Changing a minibinder against a Streptomyces pentapeptide repeat protein

The target, a pentapeptide repeat-containing protein from an unclassified Streptomyces, or possibly one domain of it: MPRHSNFRFAFFTGADLRDAGLENFDLSGASLDNANMSGVKLPNADLRHAFLGGANLTNARLGAADMTGADLGGANLHNAHLSRPRKPVRPTRAPT

The starting binder, 83 residues long: MSLFEKMIAMSDEEVDKFVEEVFSDEDPQVISILKIGHKNFFKNAKADPEAYSKLLLKKLKLEEEKGDSPSEFLEVMKKYKNQ

Computed backbone of the complex, before any changes:
């Protein structure tokens, strides 16, 4: 099996990601619904088309992350650092 | 039995082995987190199969629309489909 650097269909549903070393992960298309990502540091992360519904992103540091096409419905972005995001679809709250 | 129905019928132990196979090259800590995430997803899918089959189809359509090579997830799911 080739090395995984692409988690496009990976399910992190409801998991606690605060202690995982996720910098440099390709999280495009990943399912992060209801995941605890409070305070995570993911600068320059690839989150294109990620499913972040209900995720806890409080205090997250997502500077320069690419969130093109990401679904942030119901995500908690309180105090998140999203400076210079790349085309976020729903940056705060989209009840859909 | 559809692929989705086969996936949600997997026991926790079967999900653990599935994650170990698909993500075999990853750190053990990452594999452990993925086991939790996959089991949580399949528990949700068992509770509401109609909603979660639609979610899975949406993910597959995004892969098709991107024109990307199939992910390792899809390659492993094809293996279960052909079983």
């Amino acid at each position: 099996m080739p090395r995984h650097s692409n988690f496009r269909f990976a399910f992190f549903t409801g998991a606690d990601l605060r202690d995982a070393g996720l910098e440099n992960f390709d999280l495009s298309g990943a399912s992060l619904d209801n995941a605890n990502m409070s305070g995570v540091k993911l600068p320059n992360a690839d989150l294109r088309h990620a499913f972040l519904g209900g995720a806890n992103l409080t205090n997250a540091r997502l500077g320069a992350a690419d969130m093109t096409g990401a679904d942030l419905g119901g995500a908690n972005l309180h105090n998140a650092h999203l400076s210079r995001p790349r085309k976020p679809v729903r940056p705060t709250r989209a009840p859909t | 039995m559809s692929l989705f129905e086969k996936m949600i019928a997997m026991s926790d132990e079967e999900v653990d082995k599935f994650v170990e196979e698909v993500f075999s090259d990853e750190d053990p800590q990452v594999i452990s987190i993925l086991k939790i995430g996959h089991k949580n997803f399949f528990k949700n899918a068992k509770a509401d199969p109609e909603a979660y089959s639609k979610l899975l189809l949406k993910k597959l359509k995004l892969e098709e629309e991107k024109g990307d090579s199939p992910s390792e997830f899809l390659e492993v799911m094809k293996k279960y489909k052909n079983q």

The site lay in the target's loops, rich in phenylalanines such as F7, F9, F11 and F12, with a positive charge at R8. The binder met it mainly through helices 3, 4 and 5. Every structure and binding effect here was computed, and nothing was measured. Each mutant was built on the best design so far, the incumbent, and compared with it.

We begin with L74→Y, in binder helix 5, where the leucine rested against target F9. With this change, predicted affinity held steady, and the starting design stayed the incumbent. The binder shifted, bringing its I33 against target F7 and L22, but the tyrosine found no lasting partner.

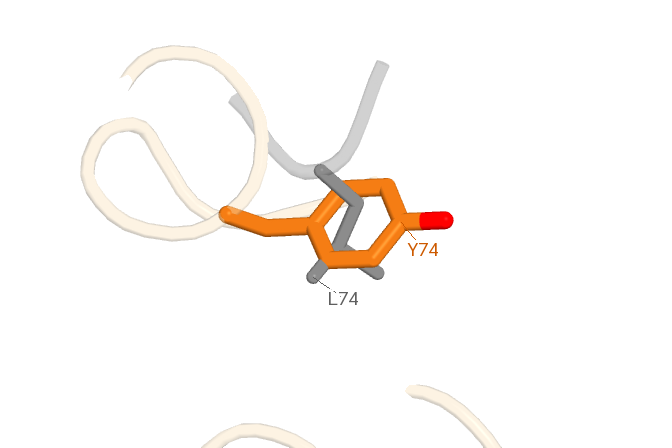
L74→Y, with the old binder overlaid on the new pose and no target residue near enough to draw; close-ups show old side chains in gray, new ones in orange and target residues in blue. The close-ups each come from a single predicted structure, whose polar contacts are dashed; the text counts only contacts that most of the models share.

L55→S, in helix 4, replaced a leucine that lay against target F51. The predicted interaction suffered. No reliable binding arrangement emerged, perhaps because a small polar serine covers an aromatic ring poorly.

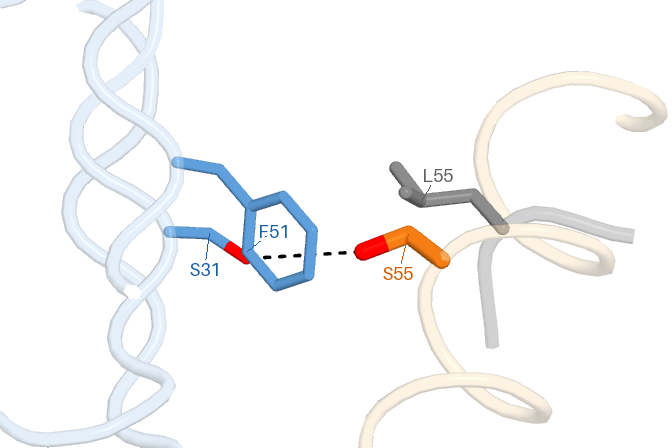
L55→S, with target S31 and F51.

F41→Y added a hydroxyl to a helix 3 ring that contacted target F11. The swap left a weaker predicted binder, with no trustworthy placement. The spot may have lacked room, or a partner, for a polar group.

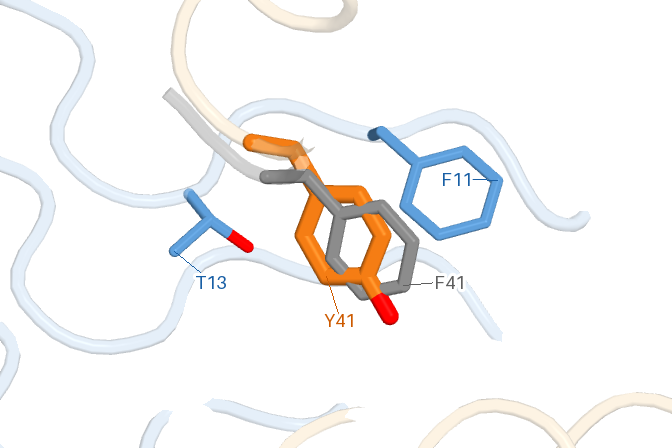
F41→Y, with target F11 and T13.

V22→E in helix 2 and E72→N in helix 5 altered two residues without lasting target contacts. In this mutant, predicted recognition was intact but no better, so neither change was kept. The binder moved and its N72 grazed target R3 and N6, while E22 stayed out of the interface.

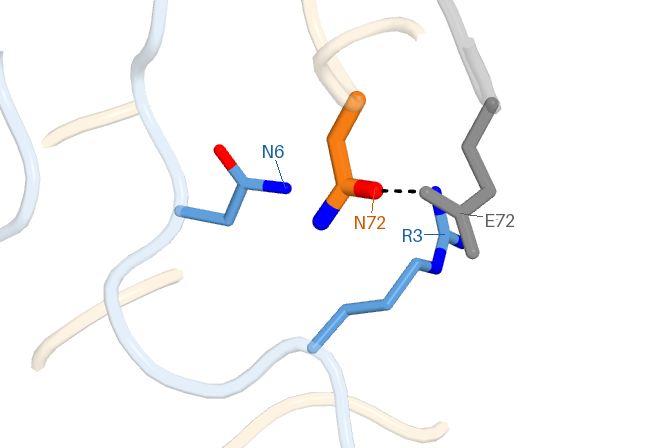
E72→N, with target R3 and N6, the old binder overlaid on the new pose.

I33→M came with D68→E. The isoleucine, in helix 3, touched target F12 and A20, and the aspartate, in a loop, formed a salt bridge with target R8. Following these changes, the binder was predicted to bind more weakly. Its position became uncertain, and either of the longer, more flexible side chains could have been responsible.

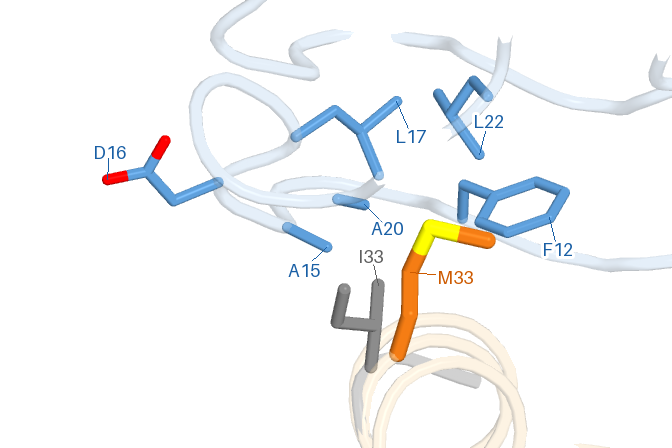
I33→M, with target F12, A15, D16, L17, A20 and L22, the mutant overlaid on the earlier pose.

K59→I took a lysine from helix 4 that lay against target F9, F11 and F51 and hydrogen-bonded to target S31 and the G29 backbone. Predicted affinity fell sharply, and no dependable complex was found. Lysine offers a greasy stem for rings and a tip that donates hydrogen bonds; isoleucine probably lacked both the reach and the tip.

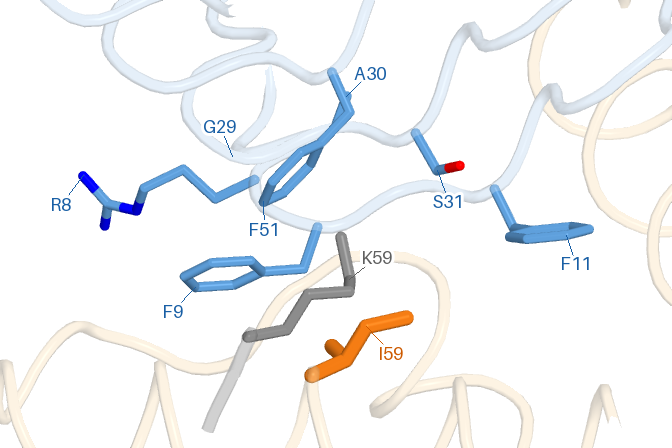
K59→I, with target R8, F9, F11, G29, A30, S31 and F51.

N44→R replaced a helix 3 residue that brushed target T13, and D68→G removed the side chain paired with target R8. The modelled interaction suffered, leaving the binder without a clear placement. The lost charge pair, a looser loop or the bulky arginine might each explain it.

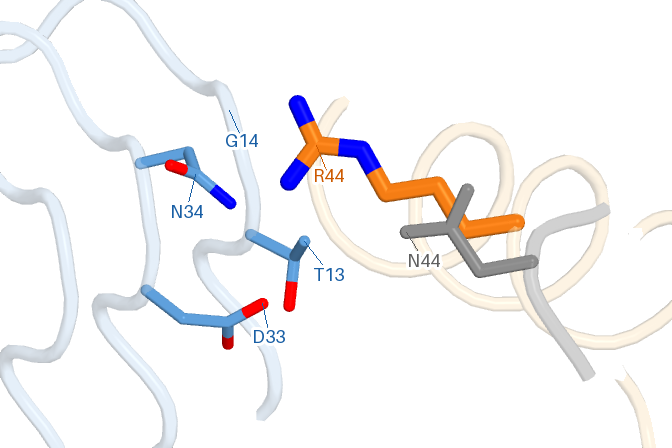
N44→R, with target T13, G14, D33 and N34.

F41→S returned to the binder ring beside target F11. This swap made for a much weaker predicted binder, with no convincing pose. Losing the ring cost more than adding a hydroxyl had, suggesting that its hydrophobic bulk mattered.

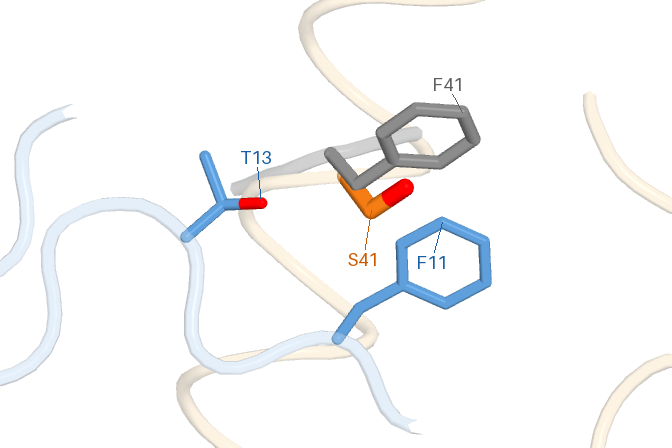
F41→S, with target F11 and T13, the mutant overlaid on the earlier pose.

E72→N was then paired with K81→M, both at helix 5 positions with no stable target contact. Predicted recognition was better, and this mutant became the incumbent. Binder N72 lay against target N6, their backbones hydrogen-bonded, while M81 stayed clear of the target. The binder also shifted: its F23 and E26 left target F7, its I33 moved onto that ring, and its Q29 bonded to the target G21 backbone. The backbone pairing plausibly helped, but E72→N had brought no gain alongside V22→E, so it cannot take sole credit.

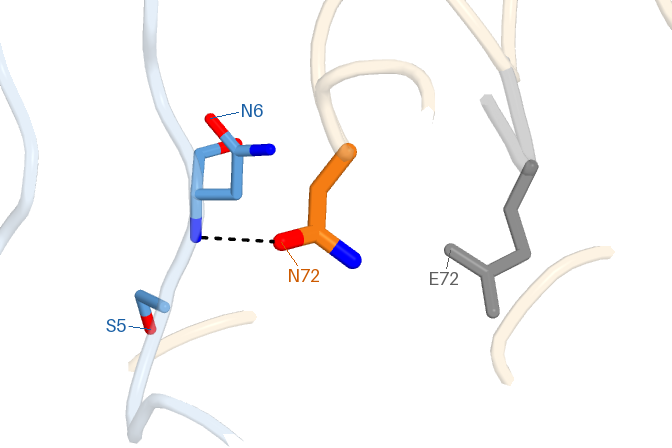
E72→N, with target S5 and N6, the old binder overlaid on the new pose.

K59→R and E63→L both fell in helix 4. The lysine now touched target F9 and F11 and bonded to the G29 backbone, while the glutamate only skimmed F9. Afterwards the binder was expected to bind more weakly. Both new side chains met target F9, and the arginine reached target F51 and S31, but gave up F11 and G29. The binder slid back toward its starting pose, which may have outweighed the new contacts.

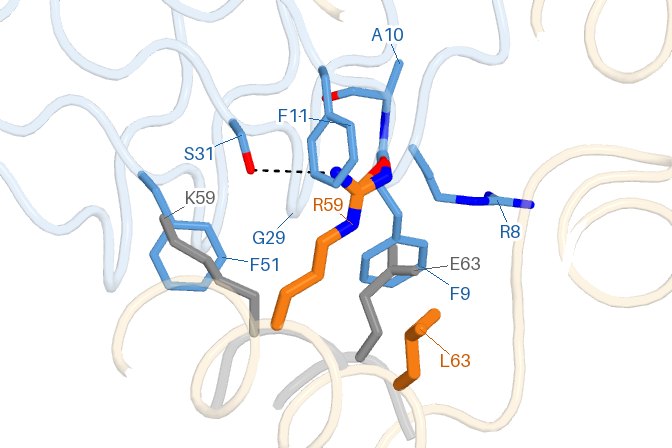
K59→R and E63→L, with target R8, F9, A10, F11, G29, S31 and F51, the old binder overlaid on the new pose.

D27→E lengthened a binder loop residue touching target H4, and E63→R reversed a charge at the edge of target F9. Predicted affinity dropped steeply, and the complex was poorly defined. Repulsion from target R8 is a reasonable guess, though the two changes were not separated.

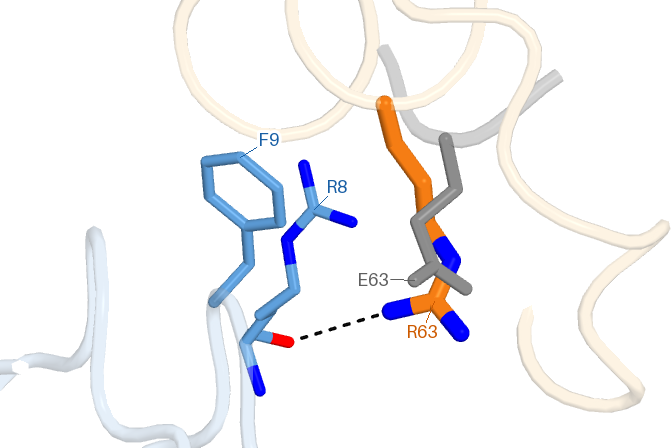
E63→R, with target R8 and F9.

F41→M and L56→I altered the helix 3 ring against target F11 and a helix 4 leucine that grazed it. The predicted interaction suffered badly, with no credible pose. Methionine may be a poor substitute for a flat ring, although the branched isoleucine could also have disturbed its helix.

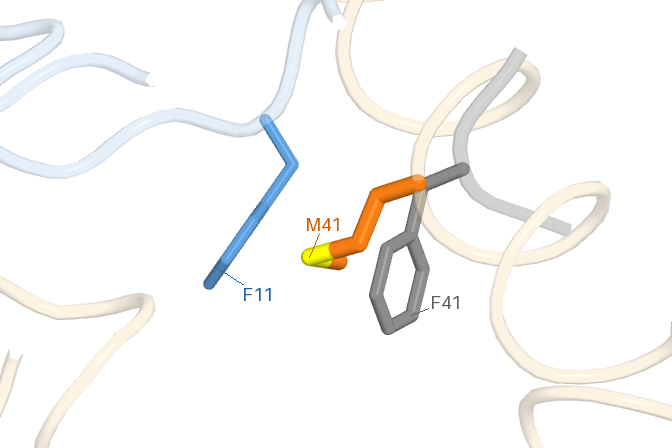
F41→M, with target F11.

E63→D shortened the binder glutamate that skimmed target F9. The swap gave a weaker predicted binder. The aspartate touched F9 and formed a salt bridge with target R8, but the binder again drifted toward its starting pose, losing the I33 contact with target F7 and the Q29 bond to target G21. The bridge apparently did not repay those losses.

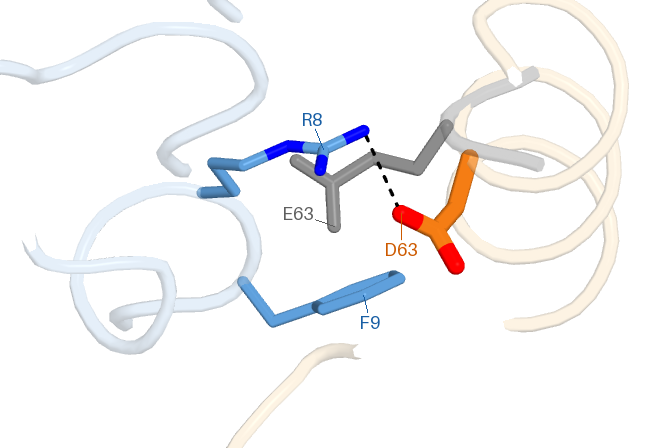
E63→D, with target R8 and F9, the old binder overlaid on the new pose.

K66→E reversed the charge of a helix 4 lysine that lightly touched target F9. Modelled recognition was better, making this the incumbent. The glutamate formed a salt bridge with target R8 and lay against F9, as binder L62 now did too. The lysine had sat near R8 in the starting design, so this change probably turned repulsion into attraction, and it did so without moving the binder.

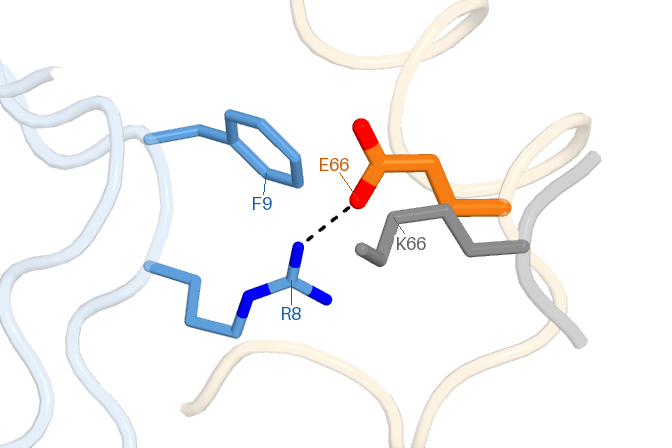
K66→E, with target R8 and F9.

I36→T altered a helix 3 residue that brushed target D16 and L17, and F73→I replaced a helix 5 ring nestled among target F7, A10, F11 and F12. Following the pair, predicted binding was weaker. The threonine touched target A15, the isoleucine kept only A10, and the binder shifted, pulling its I33 off target F7, L22 and F25. The missing ring seems the likelier cause, though it was not tested alone.

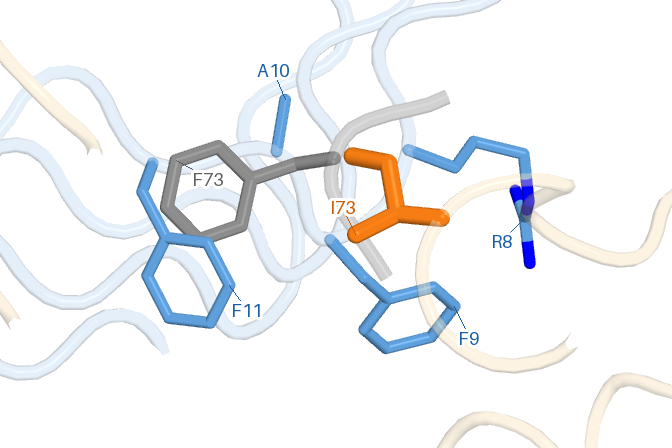
F73→I, with target R8, F9, A10 and F11, the old binder overlaid on the new pose.

E26→F changed a binder loop residue that grazed target R3, and Q29→Y changed the helix 3 glutamine bonded to the target G21 backbone. Predicted affinity fell a long way, and no reliable pose remained. Two large rings may have crowded this edge and disrupted its hydrogen bond.

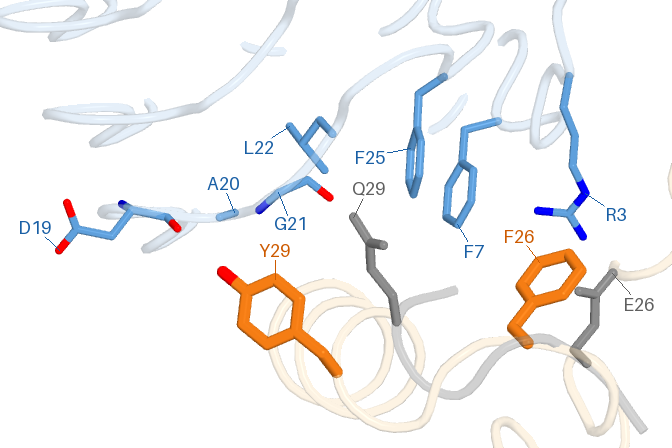
E26→F and Q29→Y, with target R3, F7, D19, A20, G21, L22 and F25, the mutant overlaid on the earlier pose.

E63→D and L74→Y were then combined, at binder positions that both rested against target F9. The predicted interaction benefited greatly, and this mutant became the incumbent. The tyrosine lay against target F9 and A10 and hydrogen-bonded to the F9 backbone, while the aspartate kept only slight contact. Binder K59 moved its bond from the target G29 backbone to that of F9, and binder N44 and Y52 met target F11. Perhaps the shorter acid made room for the tyrosine. Neither change had helped alone on earlier incumbents, so the gain may have needed their pairing, the changes already kept, or both.

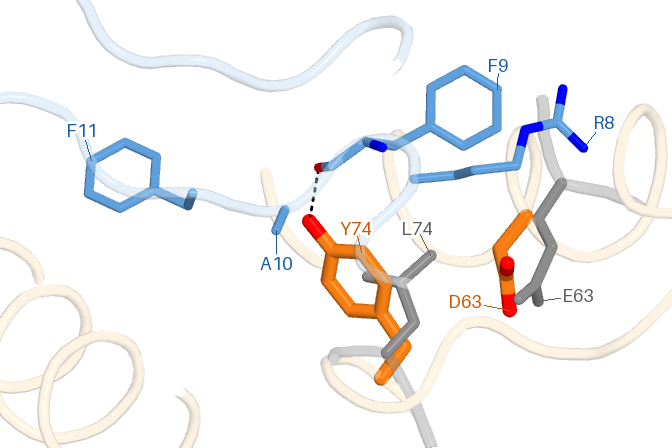
L74→Y and E63→D, with target R8, F9, A10 and F11.

N44→L and N72→D replaced a helix 3 asparagine touching target F11 and a helix 5 asparagine paired with the target N6 backbone. Swapping them in left a weaker predicted binder. Both contacts survived, and the aspartate added a salt bridge with target R3. However, hydrogen bonds from binder K59 to target F9 and from binder E66 to target R8 disappeared, and these may have been worth more.

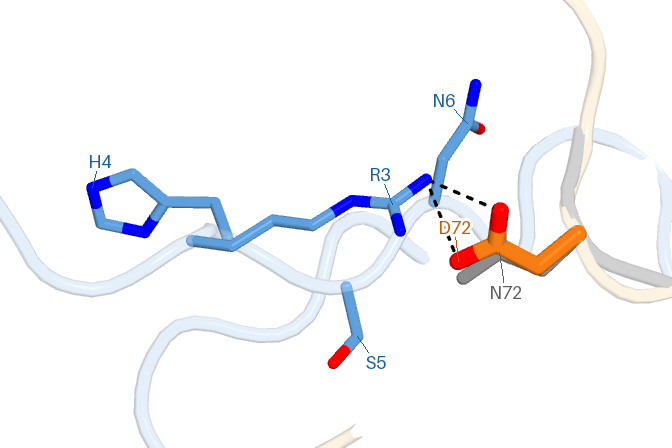
N72→D, with target R3, H4, S5 and N6.

The best design overall was therefore the mutant that combined E63→D and L74→Y, carrying forward K66→E, E72→N and K81→M. It was predicted to bind far better than the start, with a confidently modelled interface.

Its sequence: MSLFEKMIAMSDEEVDKFVEEVFSDEDPQVISILKIGHKNFFKNAKADPEAYSKLLLKKLKLDEEEGDSPSNFYEVMKKYMNQ

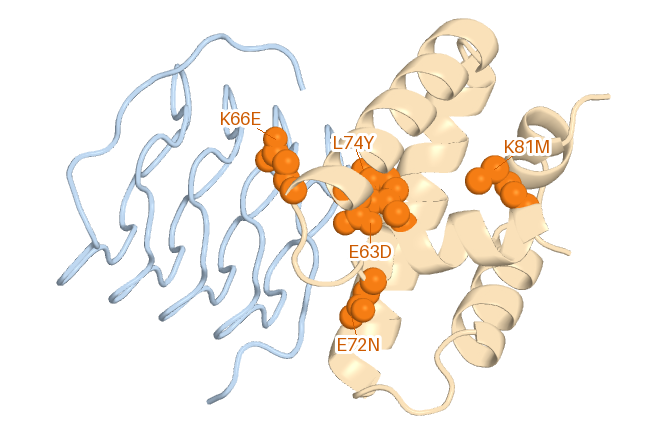
The whole final complex, with the target in pale blue, the binder in pale orange and side chains that differ from the start as orange spheres.

So what does this target want? The predictions favored hydrophobic cover for its phenylalanines: binder F41 on target F11, binder F73 among target F7, A10, F11 and F12, and binder I33 against target F7, F12, L22 and F25, with a leucine retained at binder position 55. Around target F9, they favored side chains that both cover a ring and donate a hydrogen bond, namely binder K59 and Y74, the latter together with the short D63. Near target R8, they favored an acid at binder position 66. Backbone bonds secured the edges, from binder N72 and the preceding loop to target N6, and from binder Q29 and N40 to target G21 and T13.

The predictions argued against replacing binder F41 or K59 and against a serine at 55. Less certainly, since these changes came in pairs, they argued against shrinking binder F73, a positive charge at 63, and rings at 26 and 29. They also gave no reason to chase a salt bridge at the expense of the surrounding contacts.